The target is an archaeal transcription regulator TrmB N-terminal domain-containing protein.

Target sequence: MRGFPMDIKVLEDAGLTNTEARIYTMLLRSGSAMAGKISRDTGIHRRSVYDAIERLVEKGLVSYIKTNNRNYFQAEDPKRFIELLKEKEEGIKAVLPELEGLKKMAPETKETTFYRGKLAIRSIFDDQINEGGEILVLGGSENVNEIMGYYFIHYDKERKKKRINVKIIFRESAKKGDYVKNIPLADIRYIPDKNSSPLAINIYGNKVAIILWTNEPIGILIKEKAIADGYTKYFDMVWESAKR

Starting minibinder sequence: SLVDDVEPLLNDATAVFVRAVDRLSADPGSEALVRLVVRTAIPVMDLFVLNQYLVIVEDRIDRANGGGDDDRRR

In silico complex, binder last:
Amino acid sequence: MRGFPMDIKVLEDAGLTNTEARIYTMLLRSGSAMAGKISRDTGIHRRSVYDAIERLVEKGLVSYIKTNNRNYFQAEDPKRFIELLKEKEEGIKAVLPELEGLKKMAPETKETTFYRGKLAIRSIFDDQINEGGEILVLGGSENVNEIMGYYFIHYDKERKKKRINVKIIFRESAKKGDYVKNIPLADIRYIPDKNSSPLAINIYGNKVAIILWTNEPIGILIKEKAIADGYTKYFDMVWESAKR
Amino acid sequence: SLVDDVEPLLNDATAVFVRAVDRLSADPGSEALVRLVVRTAIPVMDLFVLNQYLVIVEDRIDRANGGGDDDRRR
Repeated sequence: MRGFPMDIKVLEDAGLTNTEARIYTMLLRSGSAMAGKISRDTGIHRRSVYDAIERLVEKGLVSYIKTNNRNYFQAEDPKRFIELLKEKEEGIKAVLPELEGLKKMAPETKETTFYRGKLAIRSIFDDQINEGGEILVLGGSENVNEIMGYYFIHYDKERKKKRINVKIIFRESAKKGDYVKNIPLADIRYIPDKNSSPLAINIYGNKVAIILWTNEPIGILIKEKAIADGYTKYFDMVWESAKR
Repeated sequence: SLVDDVEPLLNDATAVFVRAVDRLSADPGSEALVRLVVRTAIPVMDLFVLNQYLVIVEDRIDRANGGGDDDRRR
């Protein structure tokens, strides 16, 4: 692709250092090269080039050819990144029972977890999926997709796969949004518009989450059966009064 | 109106809650601040539920007293 900028950060996220990613991409463009050419073309000191090449060879991303008593280095097929990620996945799977066991042995805090930020708040919704029961939402937010981006496409897909129903109370202004009519497995009711609030309460299992839906969301997840039971009764009161 | 009475209380409780969260963010290992965040979250949740219910009740009262003045609600 002529003129297509390569985002080297993707390679770094896949497990390469900045130096490794720069050398690998240089080799993709050049074919093969000796360490001197790699050093000149990347601006990386020769010792660092050798160190990075050794690591790239161990990852299976670079190979070398010894010809006429010289070492040339070349990049392997970029599809090797997919294989590398699969190897990392299998490694985690192999130790996953032990990691889960360590988590179970840790003292459970009672049983409040704080989340701040768009990535952290996903943990509440991932937990809803893991819980597997019906989810009650008071104060559904019209702009949650704007805040969370594509995450709720994934969340709705997983909810549907596990047959997890949701009851959502929205403000009437949300009726006009395409988002609302595309929520799977949802029973939706509305309350009249009044002053808007970025607050929401989610109830599921023995848990209650309070969420403040701003551009940097805040979530507090409370694991307490008595509290969840109490707020379920409050949700039911509002639900029975809300309109379809 | 009851909504007008409750909303300032909800706003004040929310501000207290947000301040507790900010303190916890600055000292995330504090069990005392975790407990403070929980204690301040409960009133916020209670007032929010009450507010949502009162919005429904007041809309019903306004529609009954307005004699079906639907022009204001379109």

All structures and outcomes here are computed predictions, not experimental measurements.

Q: The first step puts arginine in place of the binder's Asp22, which forms a salt bridge from helix 1 to target Arg116, and isoleucine in place of Val49, which sits in helix 2 against target Tyr231 and Tyr234. Is predicted binding lower or higher?

A: Lower, so the starting design remains the reference, the best so far. Ile49 adds target Leu138 and Ile201 to its contacts, but Arg22 has no lasting partner. Losing the salt bridge is a likely cost.

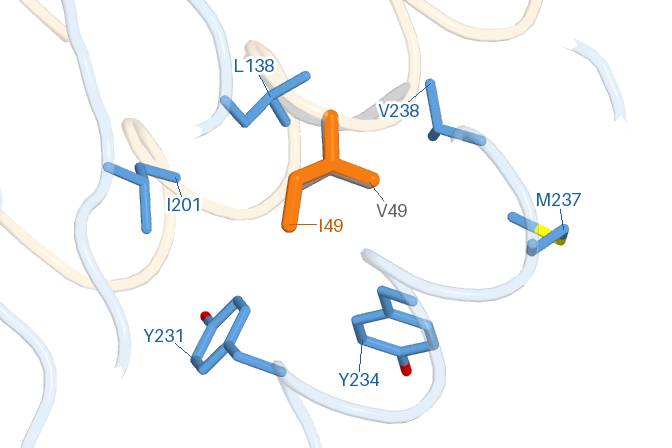
Isoleucine (orange) in place of Val49 (gray), with target residues including Leu138, Ile201, Tyr231 and Tyr234 (blue). These views use one predicted model apiece and draw its polar contacts as dashes; the description keeps to bonds found in a majority of the models.

Q: Binder Thr14 grazes target Leu199, and binder Asp59 rests on target Pro192. Would you expect valine in place of Thr14 and isoleucine in place of Asp59 to loosen the hold?

A: Yes, the modelled hold loosens. Both contacts persist, and binder Glu58 gains a salt bridge to target Lys194, so the contacts leave the decline unexplained.

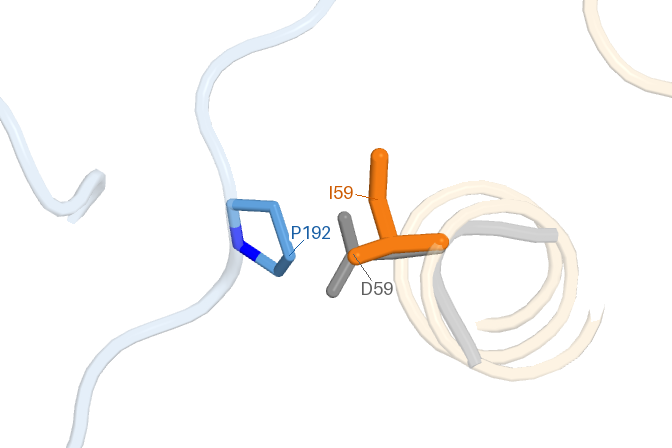
Isoleucine in place of Asp59, beside target Pro192.

Q: In helix 1, Val3 touches target Lys194 and Phe17 touches target Ile220. I'm worried that alanine in place of Val3 and tryptophan in place of Phe17 might wreck binding. Should I be?

A: No, they are predicted to enhance it, and this design becomes the reference. Trp17 spans target Ile210, Ile218 and Ile220. Ala3 makes a backbone hydrogen bond to target Asn195, while binder Ser1 and Asp4 engage target Lys194. The larger ring plausibly covers more hydrophobic surface, though either mutation could contribute.

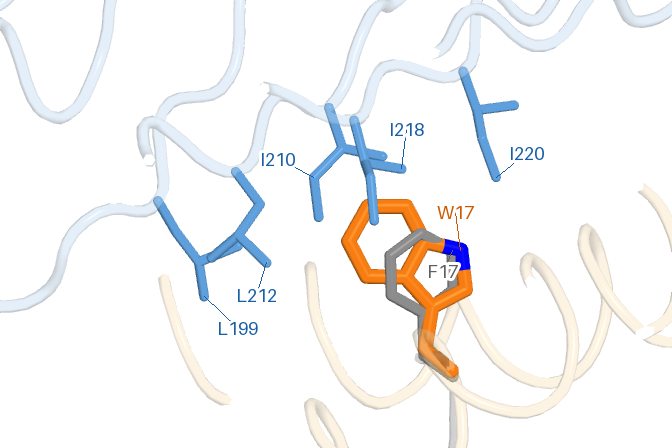
Tryptophan in place of Phe17, near target Ile210, Ile218 and Ile220.

Q: Does tryptophan in place of Leu24, a helix 1 residue lying against target Phe114, weaken the interaction?

A: Yes, it weakens the computed interaction. Trp24 meets the same phenylalanine and finds no further partner, suggesting that the extra bulk fits less comfortably than leucine.

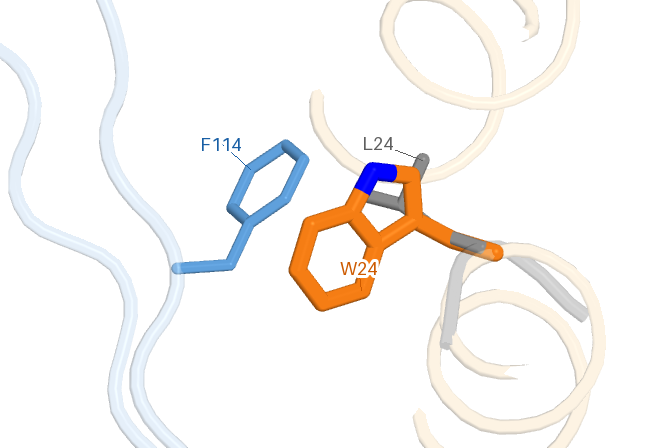
Tryptophan in place of Leu24, beside target Phe114.

Q: Binder Ser25 hydrogen-bonds to target Arg116, and binder Tyr53 leans on target Met237. Is binding lower or higher with arginine in place of Ser25 and isoleucine in place of Tyr53?

A: Predicted binding is much lower, and the binder cannot be placed reliably. Repulsion between arginines and loss of the aromatic ring are both possible causes.

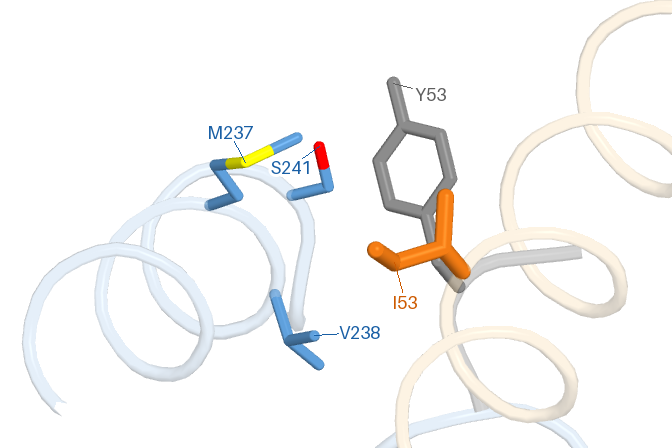
Isoleucine in place of Tyr53, with target Met237, Val238 and Ser241.

Q: Binder Asp22 pairs with target Arg116, while Met45 in helix 2 nestles among target Ile201, Ile210 and Tyr231. Would you expect glutamate in place of Asp22 and histidine in place of Met45 to loosen the hold?

A: Yes, the predicted hold loosens greatly, with no trustworthy bound structure. Glutamate keeps the charge, so a polar histidine in hydrophobic surroundings is the likelier culprit, although this step cannot separate them.

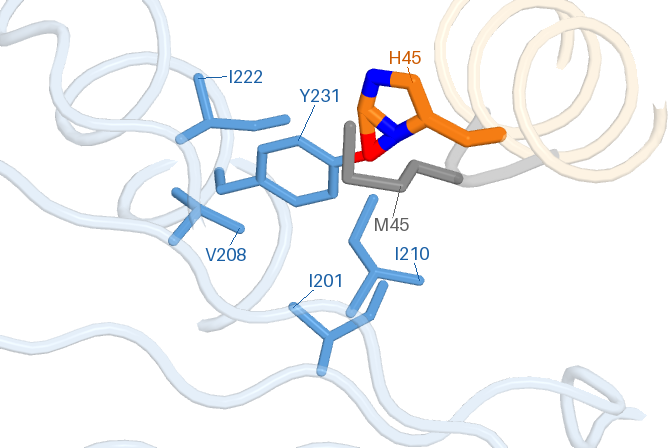
Histidine in place of Met45, with target Ile201, Ile210 and Tyr231.

Q: Should I worry about tryptophan in place of Ser25, the hydrogen-bond partner of target Arg116, together with arginine in place of Met45 in that same hydrophobic patch?

A: Yes, binding is predicted to worsen sharply. Trp25 touches target Arg116 without the hydrogen bond. Arg45 hydrogen-bonds to target Tyr231 but loses target Ile201, and burying its charge is probably costly.

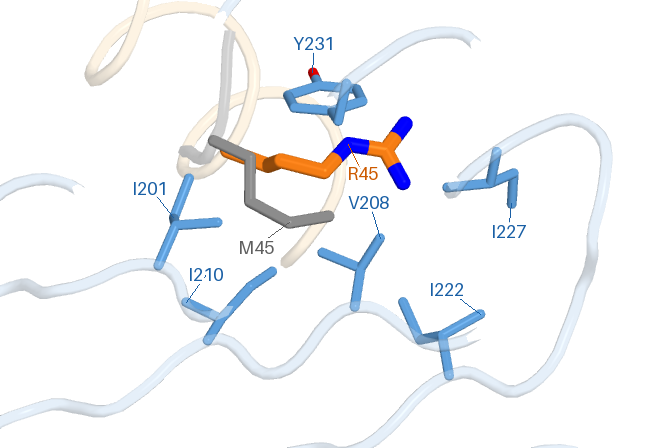
Arginine in place of Met45, with target Ile201, Ile210 and Tyr231.

Q: In helix 1, Thr14 skims target Leu199 and Leu212, and Val18 contacts target Ile218. Do isoleucine in place of Thr14 and phenylalanine in place of Val18 weaken the interaction?

A: Yes, the modelled interaction is far weaker. Ile14 settles against target Leu199 and Phe18 adds target Leu212, but binder Ala3, Leu10 and Phe48 lose contacts. The bulkier pair may nudge the helix out of position.

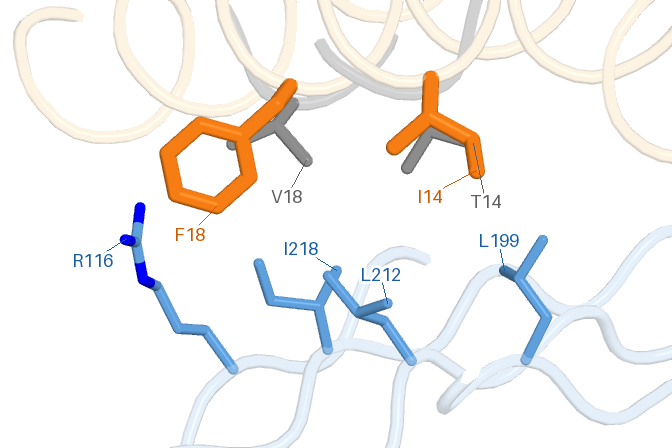
Isoleucine in place of Thr14 and phenylalanine in place of Val18, with target Leu199, Leu212 and Ile218.

Q: Is binding lower or higher with threonine in place of Ser25, which hydrogen-bonds to target Arg116, and isoleucine in place of Val38, which meets target Thr112 from helix 2?

A: Neither; predicted binding is essentially the same, and the reference stays. Both contacts survive, presumably because threonine retains a hydroxyl and isoleucine remains branched and hydrophobic.

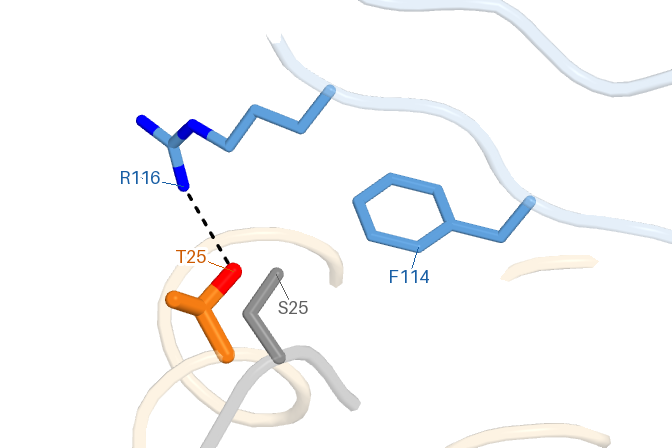
Threonine in place of Ser25, with target Phe114 and Arg116.

Q: In helix 2, Phe48 fills a target pocket lined by Leu138, Gly139, Ser197, Leu199, Ala200 and Ile201, and Gln52 touches target Leu138 and Ile191. Would you expect tyrosine in place of Phe48 and tryptophan in place of Gln52 to loosen the hold?

A: Yes, it is predicted to loosen. Trp52 reaches more of the target, and Tyr48 hydrogen-bonds to the backbone of target Leu199 but loses the pocket's Gly139, Ser197 and Ala200. The hydroxyl may keep the ring from seating fully.

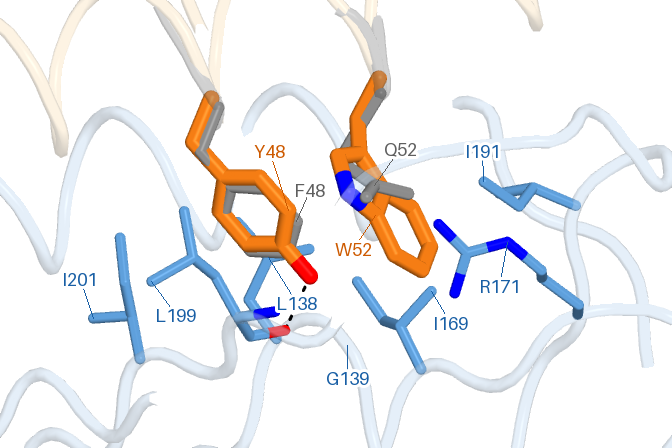
Tyrosine in place of Phe48 and tryptophan in place of Gln52, with target Leu138, Ile191, Leu199 and Ile201.

Q: I'm uneasy about leucine in place of Val49, the binder residue against target Tyr231 and Tyr234. Should I be?

A: Yes, computed binding worsens greatly. Like isoleucine earlier, leucine adds target Leu138 and Ile201, yet binder Ala3 and Phe48 lose contacts. The site seems to prefer valine's smaller size.

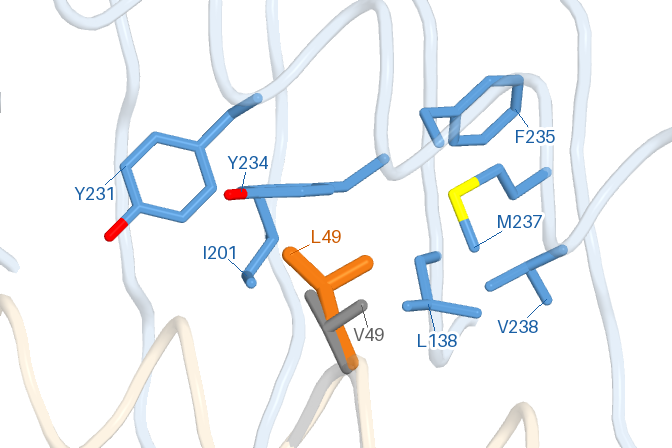
Leucine in place of Val49, with target Leu138, Ile201, Tyr231 and Tyr234.

Q: Does glutamate in place of Val18, which rests on target Ile218, weaken the interaction?

A: Yes, severely in the prediction, which yields no dependable arrangement of the two proteins. A carboxylate probably pays heavily for shedding water beside an isoleucine.

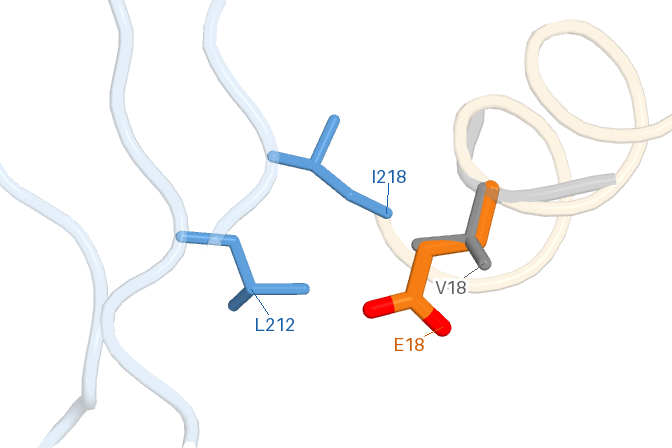
Glutamate in place of Val18, overlaid on the reference's pose with target Leu212 and Ile218.

Q: Is binding lower or higher with asparagine in place of Val18, next to target Ile218, and leucine in place of Tyr53, next to target Met237?

A: Modelled binding is far lower, and the binder's position is uncertain. Polarity at binder position 18 and loss of the ring at 53 may both hurt, echoing earlier steps.

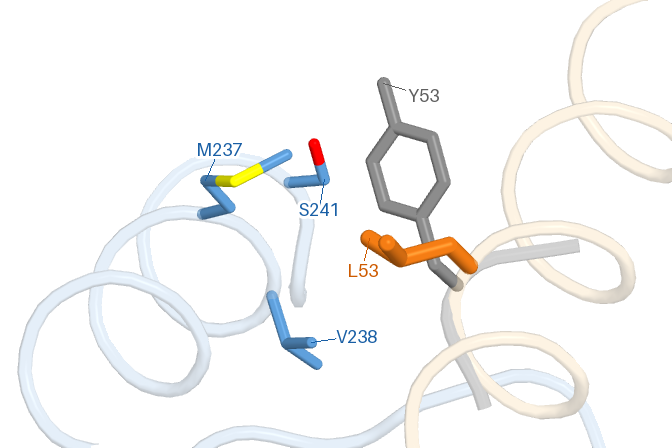
Leucine in place of Tyr53, with target Met237, Val238 and Ser241.

Q: In helix 2, Val34 only brushes target Thr112, and Glu58 has no consistent partner. Would you expect glutamine in place of Val34 and aspartate in place of Glu58 to loosen the hold?

A: No, the predicted hold tightens, and both mutations join the reference. Gln34 reaches target Phe114, as binder Val37 and Val38 now do, while Asp58 grazes target Lys194. Closer packing around the phenylalanine may explain the gain, though neither mutation is tested alone.

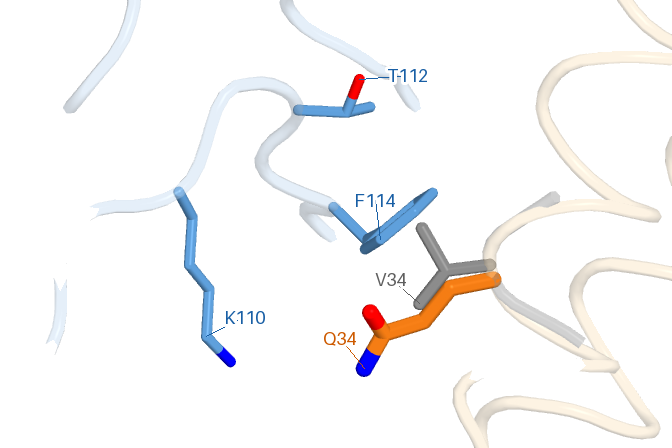
Glutamine in place of Val34, with target Lys110, Thr112 and Phe114.

Q: Should I be concerned about tyrosine in place of the pocket-filling Phe48, combined with serine in place of Arg60, which hydrogen-bonds to the backbone of target Ser241?

A: Yes, binding is expected to fall steeply. Tyr48 again bonds to the backbone of target Leu199 while losing target Gly139 and Ala200. Ser60 makes no stable contact, probably being too short.

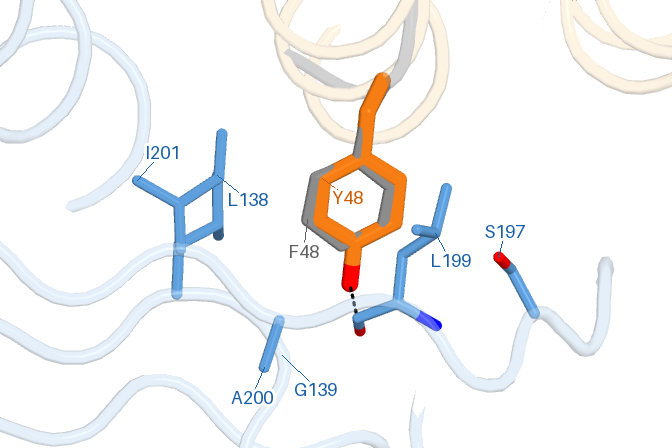
Tyrosine in place of Phe48, with target Leu138, Gly139, Leu199 and Ala200.

Q: Does phenylalanine in place of Val21, which touches target Ile218 from helix 1, weaken the interaction?

A: No, the computed interaction tightens, making this the new reference. The ring contacts target Phe114, Tyr115, Arg116, Ile218 and Ile220, apparently filling space across these strands that valine leaves open.

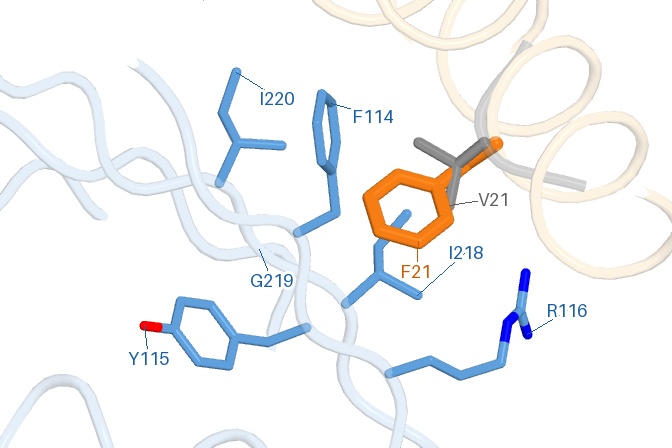
Phenylalanine in place of Val21, with target Phe114, Tyr115, Arg116, Ile218 and Ile220.

Q: Binder Trp17 covers target Ile210, Ile218 and Ile220, while Ala41 in helix 2 just reaches target Ile210 and Ile220. Is binding lower or higher with histidine in place of Trp17 and leucine in place of Ala41?

A: Much lower, as modelled. Leu41 now presses on both its neighbours, but His17 makes only glancing contact. Leucine seemingly cannot make up for the lost indole, and may itself crowd the site.

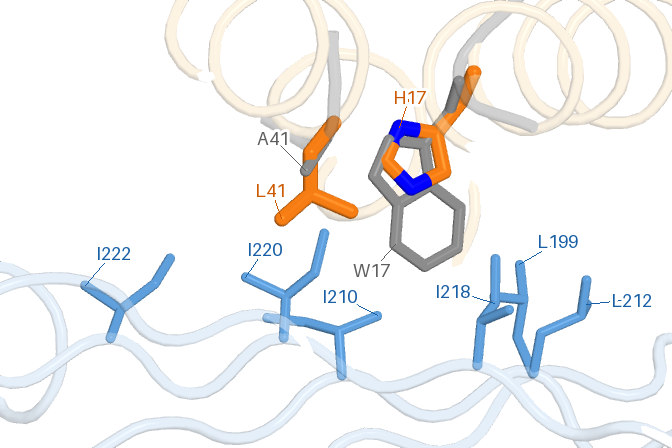
Histidine in place of Trp17 and leucine in place of Ala41, with target Ile210, Ile218 and Ile220.

Q: Binder Phe21 bridges the target strands around Phe114 and Ile218, and binder Asp46 hydrogen-bonds to target Tyr231. Would you expect proline in place of Phe21 and leucine in place of Asp46 to loosen the hold?

A: Yes, the predicted hold loosens drastically, and no credible complex emerges. Proline removes the ring and probably distorts helix 1, while leucine's side chain cannot hydrogen-bond.

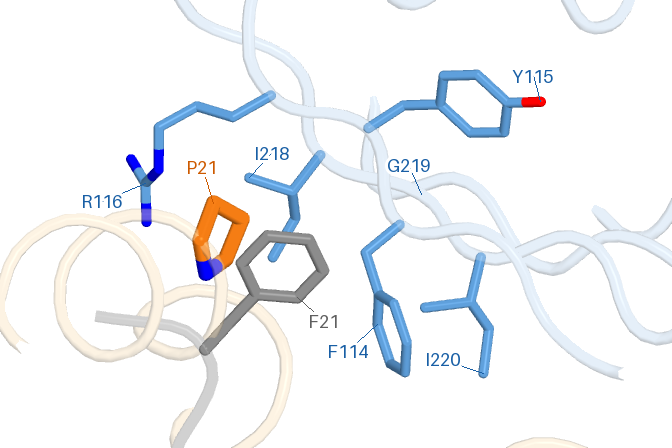
Proline in place of Phe21, overlaid on the reference's pose with target Phe114, Arg116, Ile218 and Ile220.

The best design overall carries the mutations to Ala3, Trp17, Phe21, Gln34 and Asp58. It is predicted to bind far better than the start, with a confidently modelled interface.

Final sequence: SLADDVEPLLNDATAVWVRAFDRLSADPGSEALQRLVVRTAIPVMDLFVLNQYLVIVDDRIDRANGGGDDDRRR

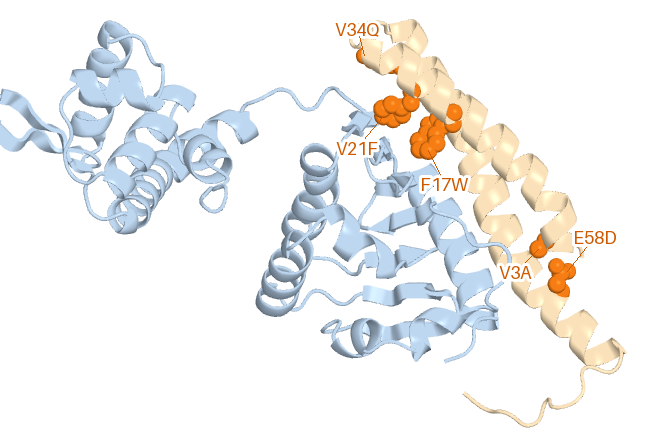
The final complex, with the target pale blue, the binder pale orange and side chains that differ from the start as orange spheres.

The predictions favor a binder that covers the target's hydrophobic strands with well-fitted side chains: tryptophan at 17 and phenylalanine at 21 over target Ile218 and Ile220, and methionine at 45 and phenylalanine at 48 around target Ile201. Binder Leu24, Gln34, Val37 and Val38 surround target Phe114, and binder Tyr53 covers target Met237. Among polar contacts, they favor an acid at binder position 22 and a small hydroxyl side chain at 25 for target Arg116, with Asp46 facing target Tyr231, although much of this evidence comes from paired mutations.

They disfavor charged or polar groups at binder positions 18 and 45, tyrosine at 48, proline within helix 1, and extra bulk at 18, 24 and 49. Larger side chains appear to help only where the target has room for them.